# Fitting an antibody to a Rhizobiaceae response regulator domain

A surface that mixes oily and charged side chains poses a chemical problem: a binder must cover the oily ones without stripping water from charges it cannot pair. The target here, a response regulatory domain-containing protein from Rhizobiaceae, presented phenylalanine, leucine and methionine among many glutamates.

Target: MRILVVDREFLVAMEVEAVLAEALPCEVQIATPRNYAVELERARFNVIVIDSALIDAENGEAARRLRASGAGLVFTTLGFEDMAGMQGWDGITVVSKPFDDHHLVEAVKNAARV

Starting antibody Fv: VH: QVQLVQSGAEVKKPGSSVKVSCKASGGTFSDQMQSWVRQAPGQGLEYLGYIVPDYDTIRYNQKFKGRVTITADKSTSTAYMELSSLRSEDTAVYYCARGGSFQYSAGFLNYWGQGTMVTVSS VL: DVVMTQSPLSLPVTLGQPASISCRSSQSLLRRSRRTFRYWFQQRPGQSPRRLIYKVSNRDSGVPDRFSGSGSGTDFTLKISRVEAEDVGVYYCMQRRRGLGTFGQGTKLEIK

A model of the two together, with the target as the first chain:
């Protein structure tokens, strides 16, 4: 299972990798908001774990890119309210920061299922 | 193959500052941890801190907080460490080291510079 | 503050014999071990340090298979199955947490 983690905060991305790499047979790649689009063009991923703050519009460029990737999606957020205005993302798992390890692992496993 | 080339040896007076450079070639620069480690003569290794240029993430060993400044220049693929208010006990070889993997656990201190001797004497 | 304690600090070994270096972290890692990583480094005389082992037991490329790492909890160990002349140097354990590393004091390995 190949996982892309996108967050502005290196320590957050680092913690996501640490949790997932211990719990799952996976390869985790970390990318910044500036770089992840290039990484999506260079490789295929089973799951993308991405900060919900990077999704600024339902049909914006980021939304179209994520949907086109074919990857399962997990959003990370500082609170439930961050997802309340994100139409078009029904059924996408949201994991709050700071992470509950079990919740993060289960969210990724569920997103990897087609 | 990643190579790290550091600036030359320096002799400094107490109370002054030193800025050591570390130029990287090969591989990617801005998405890797750029770390600094020092070694006083006859002593062990001491971790100073790191920068991840693409994340603008900078962390310091608390022992050196307030005296050490770590920066990077993406356009020249060069990391810098500046140590201020120098004391005789800051006499050491200063190493830069760089990550070599996008996996956090594996991308840590993979490549090392040749070291820069900094001597603080009055 | 985390303290990394190595034992022994001086390790004279006969060529061809095994060597073992222990490292203990002062910080409990029981519930956070997956966010704390352990490394071994070698520094040959006059050279820059070299990483040998990452994530407790993984050898880096080019590290001979006579080197092995193991450990759990606060304790971890570097073993050399048969010491060779090129193994002379100082060995450092390291714990990394939240991006920052803490080295042990070092173990000087010598051929007696």
């Amino acid at each position: 299972m190949r996982i892309l983690v996108v967050d502005r905060e290196f320590l957050v991305a680092m913690e996501v990798e640490a949790v997932l790499a211990e719990a799952l047979p996976c390869e985790v790649q970390i990318a910044t908001p500036r770089n992840y689009a290039v990484e999506l063009e260079r490789a295929r991923f089973n799951v993308i774990v991405i900060d919900s703050a990077l999704i600024d519009a339902e049909n914006g460029e980021a939304a179209r890119r994520l949907r086109a990737s074919g990857a399962g999606l997990v959003f990370t957020t500082l609170g439930f309210e961050d997802m309340a205005g994100m139409q078009g993302w029904d059924g996408i798992t949201v994991v709050s920061k700071p992470f509950d390890d079990h919740h993060l692992v289960e969210a990724v496993k569920n997103a990897a299922r087609v | 193959q990643v190579q790290l080339v550091q600036s030359g040896a320096e002799v400094k007076k107490p109370g002054s500052s030193v800025k050591v450079s570390c130029k990287a070639s090969g591989g990617t620069f801005s998405d890797q941890m750029q770390s600094w480690v020092r070694q006083a003569p006859g002593q062990g290794l001491e971790y100073l801190g790191y920068i991840v240029p693409d994340y603008d993430t900078i962390r310091y060993n608390q022992k050196f907080k307030g005296r050490v400044t770590i920066t990077a220049d993406k356009s020249t693929s060069t990391a810098y460490m500046e140590l201020s208010s120098l004391r005789s006990e800051d006499t050491a070889v200063y190493y830069c080291a760089r990550g070599g993997s996008f996996q956090y656990s594996a991308g840590f201190l993979n490549y090392w510079g040749q070291g820069t001797m900094v001597t603080v004497s009055s | 503050d985390v303290v990394m304690t190595q034992s022994p600090l001086s390790l004279p070994v006969t060529l061809g014999q095994p060597a073992s270096i222990s490292c203990r972290s002062s910080q409990s890692l029981l519930r956070r071990s997956r966010r704390t990583f352990r490394y071994w480094f070698q520094q040959r005389p006059g050279q820059s340090p070299r990483r040998l082992i990452y994530k407790v037991s993984n050898r880096d490329s080019g590290v001979p298979d006579r080197f092995s790492g193991s450990g759990s909890g606060t304790d971890f160990t570097l073993k050399i199955s048969r010491v060779e002349a090129e193994d002379v140097g100082v060995y450092y354990c390291m714990q990394r947490r939240r991006g920052l590393g803490t080295f042990g004091q070092g173990t000087k390995l010598e051929i007696k």

All structures and binding outcomes here were computed, not measured. Antibody residues carry H: or L: for heavy or light chain and are numbered sequentially along each; target residues have no prefix. Each mutant was made from the best design so far, called the parent.

## 1. H:Tyr104 and L:Arg34

This mutant had tryptophan in place of H:Tyr104, which lay against Met14 and Glu17 from CDR-H3, and tyrosine in place of L:Arg34, which touched Glu22 and formed a salt bridge with Asp101 from CDR-L1. With these changes, predicted binding loosened, and the parent stayed. No reliable structure emerged, so extra bulk and the lost charge were only possible causes.

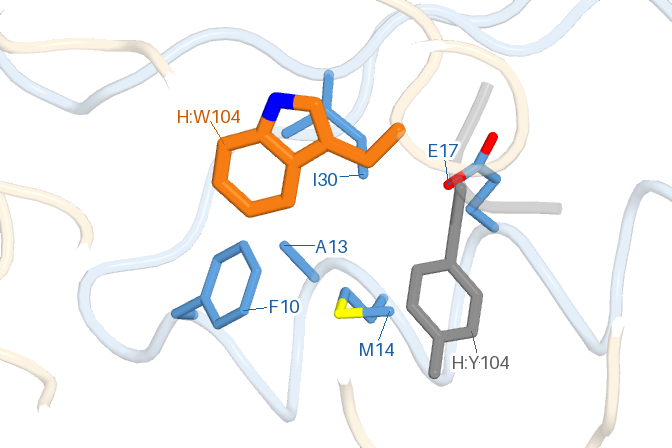
Tryptophan (orange) in place of H:Tyr104 (gray), with target Phe10, Met14 and Glu17 (blue). These views use one predicted model apiece and draw its polar contacts as dashes; only those that persist from model to model count as bonds in the text.

## 2. H:Asn110 and L:Arg35

Glutamine went in place of H:Asn110, which had no stable contact, and histidine in place of L:Arg35, which paired with Asp101. In predicted binding this mutant outperformed the parent and replaced it. The histidine only grazed Glu22, and the glutamine held nothing steadily. Elsewhere, H:Gln103 gained a possibly helpful hydrogen bond to the Val28 backbone, while packing against Met14 and Glu22 was lost.

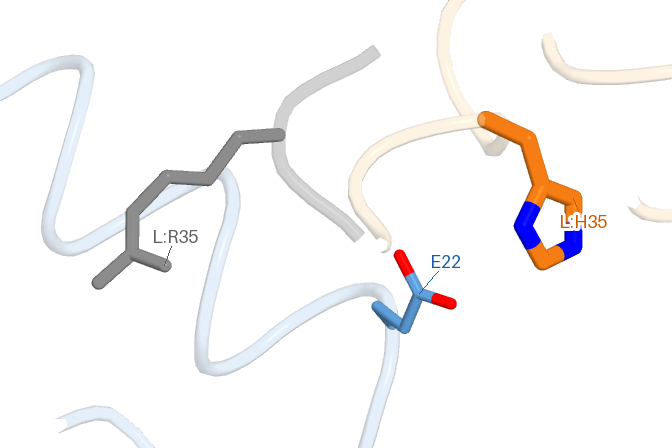
Histidine in place of L:Arg35 near Glu22, with the old binder overlaid on the new pose.

## 3. H:Tyr55 and H:Tyr104

Phenylalanine stood in place of H:Tyr55 in CDR-H2, which covered Arg8 through Phe10, Ile30 and Thr32 and hydrogen-bonded to the Ala31 backbone. Valine stood in place of H:Tyr104, which now met Phe10, Ile30 and Glu17. Modelled with the target, the mutant seemed a stronger binder and became the parent. The phenylalanine traded the hydrogen bond for packing against Ala31, the valine met Phe10 and Met14, and H:Phe102 reached Arg2. Nonpolar side chains plausibly suited this oily patch, though neither change was tested alone.

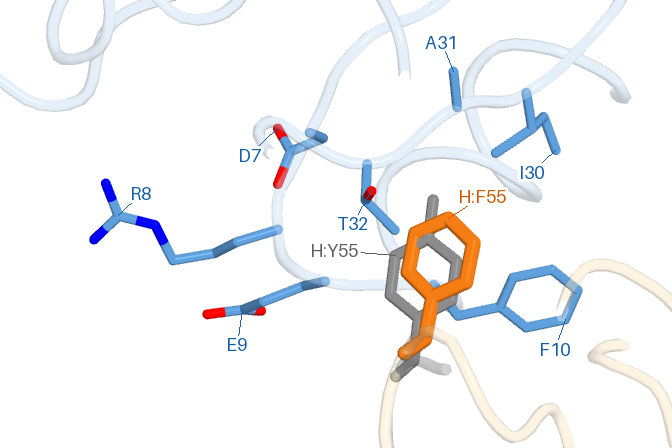
Phenylalanine in place of H:Tyr55, with Arg8, Phe10, Ile30 and Ala31.

## 4. L:Arg98 and L:Gly99

CDR-L3 received serine in place of L:Arg98, which brushed Leu11 and Met14, and alanine in place of L:Gly99, which brushed Met14. With both introduced, predicted binding held steady, and the parent remained. Serine kept the faint contacts, alanine made no lasting one, and L:His35 lost a hydrogen bond to Glu15. The arginine appeared dispensable.

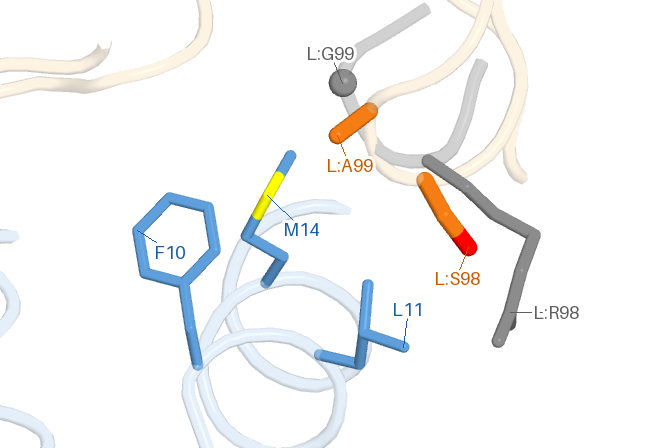
Serine and alanine in place of L:Arg98 and L:Gly99, near Leu11 and Met14.

## 5. H:Phe55 and L:His35

Tyrosine returned in place of H:Phe55, beside Phe10 and Ile30. Another went in place of L:His35, which in this parent touched Val19 and hydrogen-bonded to Glu15 and Asp101. Computed binding fell short of the parent's, so both were dropped. H:Tyr55 regained its Ala31 bond but lost packing against Ile30 and Ala31. L:Tyr35 met Glu15 and Ala18 but left Asp101 and Val19. Either loss may have outweighed a new salt bridge between L:Arg34 and Glu15.

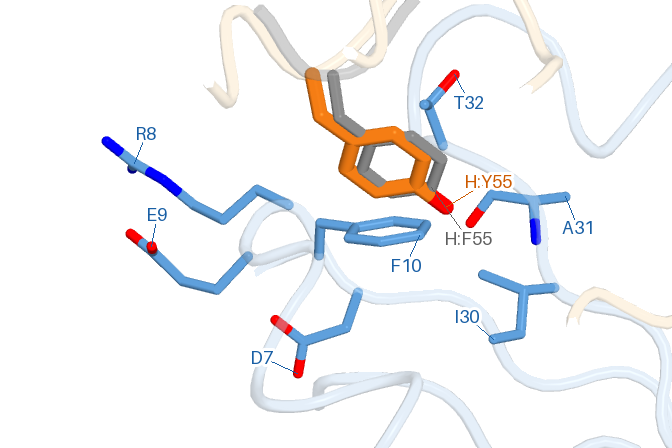
Tyrosine in place of H:Phe55, with Phe10, Ile30 and Ala31.

## 6. H:Asp56 and L:Gly99

Isoleucine went in place of H:Asp56, which lacked a steady partner, and lysine in place of L:Gly99, beside Met14. The modelled mutant seemed a weaker binder and was set aside. Isoleucine found no partner, lysine leaned on Leu11, and L:His35 lost its Glu15 bond. Mutant 4 had tolerated that loss, so the contacts offered no clear explanation.

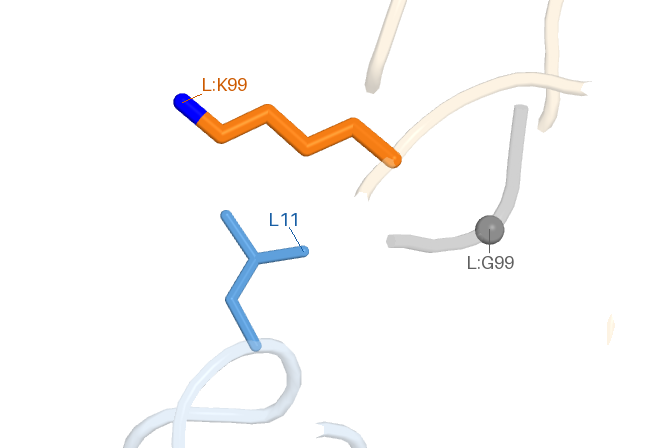
Lysine in place of L:Gly99 near Leu11, with the old binder overlaid on the new pose.

## 7. H:Val104 and L:Phe37

This mutant carried asparagine in place of H:Val104, which touched Phe10 and Met14, and methionine in place of L:Phe37, which rested on Ala18. These changes left expected binding about level, and the parent stayed. Methionine still covered Ala18. Asparagine hydrogen-bonded to the Val28 backbone, and H:Gln103 engaged Phe10 and Ile30, perhaps offsetting the loop's lost contacts with Arg2 and Glu27.

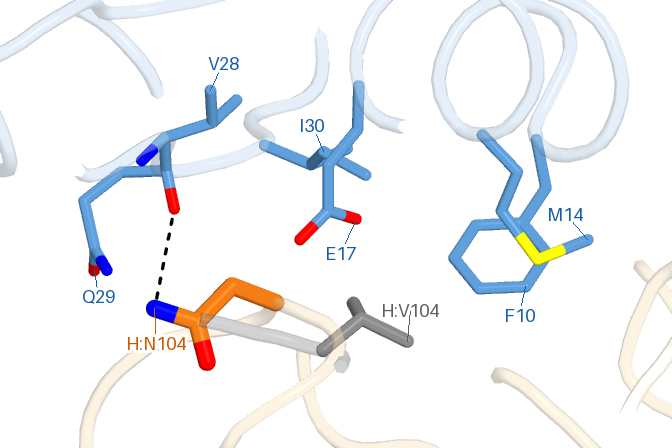
Asparagine in place of H:Val104, with Phe10, Met14 and Val28.

## 8. H:Val104 and H:Ser105

Glutamine went in place of H:Val104, against Phe10 and Met14, and threonine in place of H:Ser105, which hydrogen-bonded to Glu17. In predicted binding the mutant underperformed the parent, which was kept. Threonine preserved the Glu17 bonds, but glutamine exchanged Met14 for Ile30, and L:His35 lost its bonds to Glu15 and Asp101. A longer polar side chain may have suited the oily patch poorly.

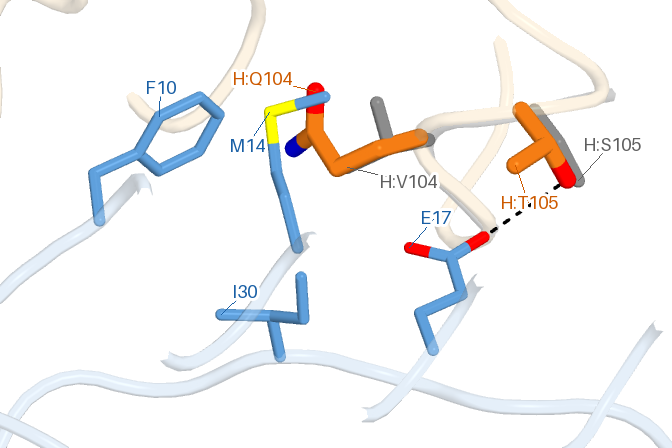
Glutamine and threonine in place of H:Val104 and H:Ser105, with Phe10, Met14 and Glu17.

## 9. H:Phe102 and L:Gly99

Methionine stood in place of H:Phe102, which spanned the strand residues Arg2, Glu27 and Gln29, and alanine in place of L:Gly99, beside Met14. In the model this seemed a far weaker binder, and it was discarded. Methionine kept Gln29 and gained a backbone bond with Ile30 but lost Arg2 and Glu27; alanine pressed against Met14. Because mutant 4 had tolerated that alanine, the missing ring was the likelier cause.

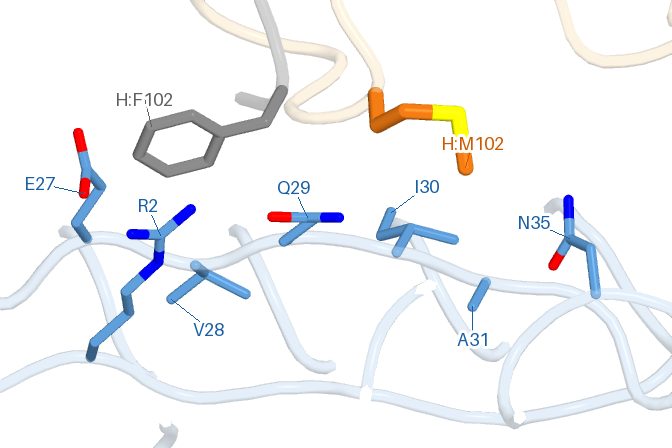
Methionine in place of H:Phe102, with Arg2, Glu27, Gln29 and Ile30.

## 10. H:Val104 and L:Arg98

Arginine went in place of H:Val104, on Phe10 and Met14, and isoleucine in place of L:Arg98, which skimmed Leu11 and Met14. With this pair, predicted binding became much looser, and the parent remained. The complex could not be modelled confidently. A long, charged side chain on the oily patch was a plausible culprit, though isoleucine could have contributed.

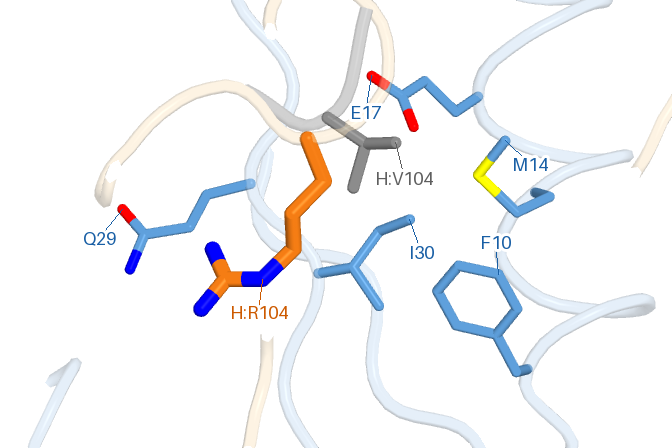
Arginine in place of H:Val104, with Phe10, Met14 and Glu17.

## 11. H:Thr28 and L:His35

Serine went in place of H:Thr28, which had no regular contact from CDR-H1, and arginine in place of L:His35, the partner of Glu15, Val19 and Asp101. Computed binding paralleled the parent's, and neither change was kept. Serine stayed unengaged, while arginine formed salt bridges with both acids, apparently a fair substitute for histidine's hydrogen bonds.

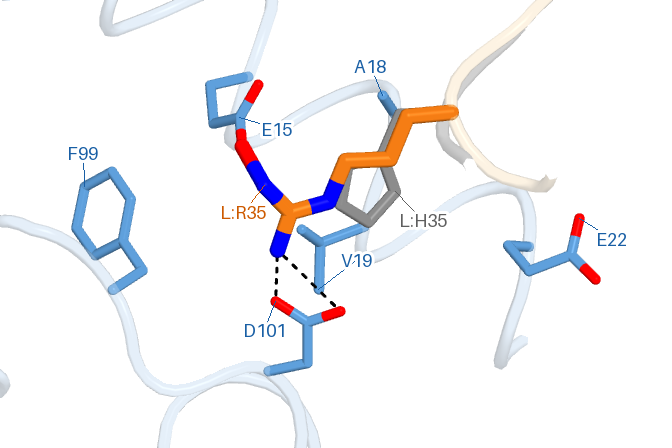
Arginine in place of L:His35, with Glu15, Val19 and Asp101.

## 12. H:Ser105 and L:Arg98

Isoleucine stood in place of H:Ser105, which held Glu17 through both backbone and side chain, and glutamine in place of L:Arg98, near Leu11 and Met14. Modelled in complex, this appeared a stronger binder and became the parent. Isoleucine kept the backbone bond and lay against Glu17, while glutamine's contacts stayed faint. L:Lys55 gained a hydrogen bond to the Ala21 backbone as H:Gln103 lost its bond to Val28. Packing along the glutamate may have more than repaid the lost hydroxyl.

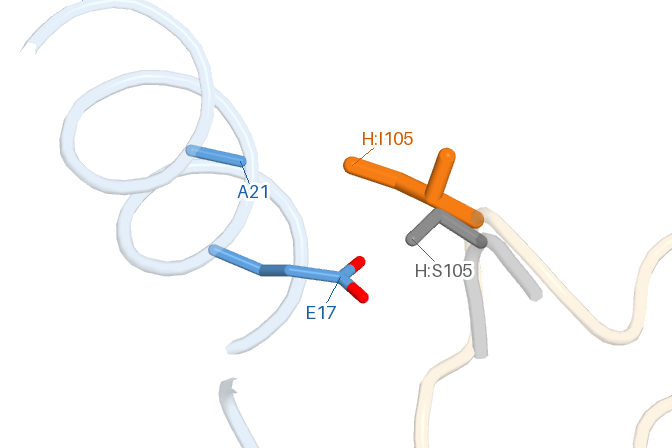
Isoleucine in place of H:Ser105, with Glu17 and Ala21.

## 13. H:Gly100 and H:Val104

Threonine went in place of H:Gly100, which had no persistent contact, and glutamine in place of H:Val104, which met Phe10, Met14 and Glu17. Introducing them loosened predicted binding, so the parent stayed. Threonine gained nothing, glutamine again lost Met14, and H:Phe102 slipped off Glu27. The echo of mutant 8 implicated glutamine, although replacing glycine could also have strained the loop.

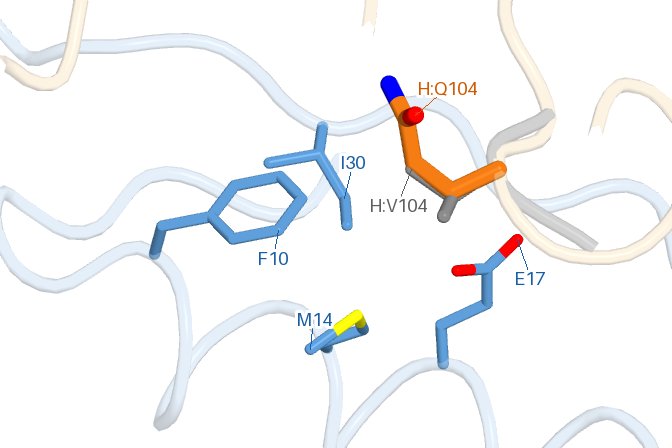
Glutamine in place of H:Val104, with Phe10, Met14 and Glu17.

## 14. H:Ser101 and H:Phe102

This mutant had glycine in place of H:Ser101, which lacked stable contacts, and tryptophan in place of H:Phe102, which covered Arg2 and Glu27 through Gln29. Its predicted binding trailed the parent's, and it was dropped. Tryptophan retained only Arg2 and Gln29, and H:Met33 left Phe10. The larger ring may have fitted poorly, or glycine may have made the loop too flexible.

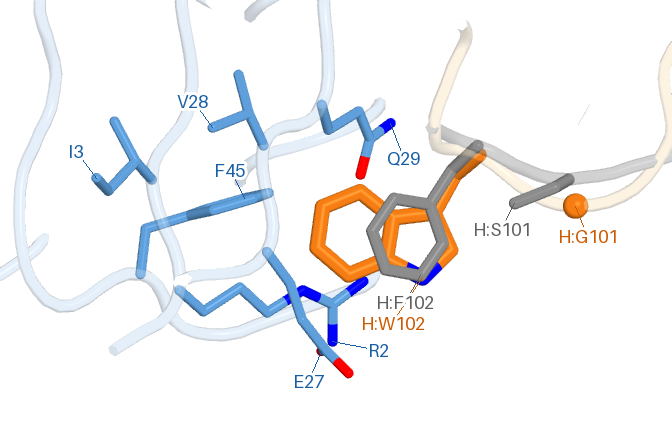
Glycine and tryptophan in place of H:Ser101 and H:Phe102, with Arg2, Glu27 and Gln29.

## 15. H:Tyr50 and L:Arg96

Asparagine went in place of both H:Tyr50, which pressed on Phe10, and L:Arg96, which grazed Met14 and Glu17. The modelled mutant seemed a much weaker binder, and the parent stood. Neither asparagine held a steady contact, and contacts shifted in other loops. Uncovering Phe10 probably hurt, but so might removing a positive charge near Glu17.

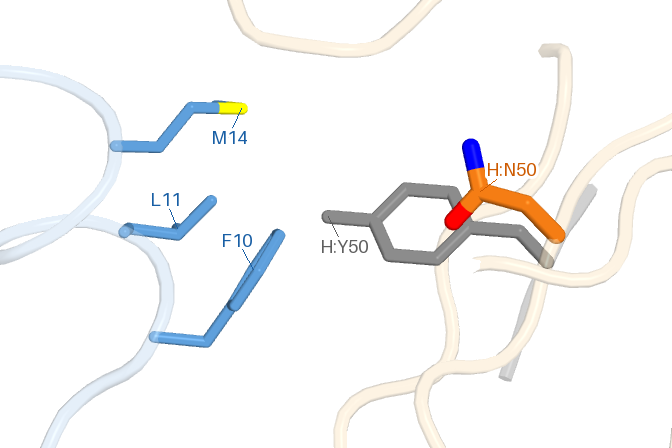
Asparagine in place of H:Tyr50, with Phe10, Leu11 and Met14.

## What this target wants

Mutant 12 was the best design, predicted to bind far better than the start and with a confidently modelled interface. Its changes were H:Phe55, H:Val104, H:Ile105, H:Gln110, L:His35 and L:Gln98.

Final design: VH: QVQLVQSGAEVKKPGSSVKVSCKASGGTFSDQMQSWVRQAPGQGLEYLGYIVPDFDTIRYNQKFKGRVTITADKSTSTAYMELSSLRSEDTAVYYCARGGSFQVIAGFLQYWGQGTMVTVSS VL: DVVMTQSPLSLPVTLGQPASISCRSSQSLLRRSRHTFRYWFQQRPGQSPRRLIYKVSNRDSGVPDRFSGSGSGTDFTLKISRVEAEDVGVYYCMQRRQGLGTFGQGTKLEIK

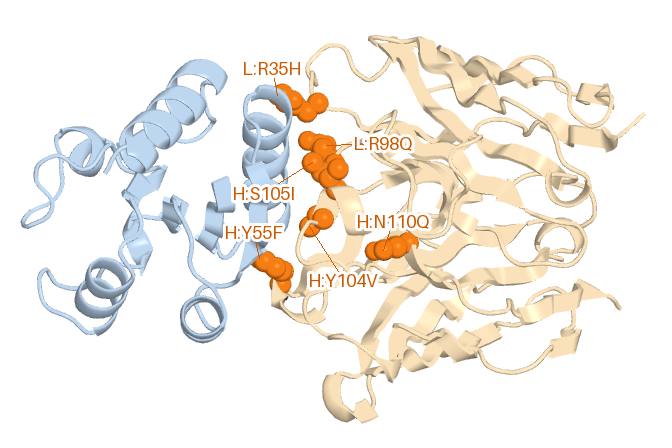
The final complex, with the target pale blue, the binder pale orange and the changed side chains as orange spheres.

The predictions favored a largely nonpolar enclosure for Phe10, built from H:Met33, H:Tyr50, H:Val52, H:Phe55 and H:Thr57. In CDR-H3 they favored phenylalanine at H:102 across the strands, a compact residue at H:104 (valine, with asparagine tolerated), and isoleucine at H:105, with backbone bonds to Glu17. On the acidic side, they favored L:Arg34 pairing with Asp101 and either histidine or arginine at L:35.

They disfavored mutants with long or bulky side chains at H:104, methionine or tryptophan at H:102, asparagine at H:50, or tyrosines at H:55 and L:35. Because changes always came in pairs, each single-position preference remains an inference.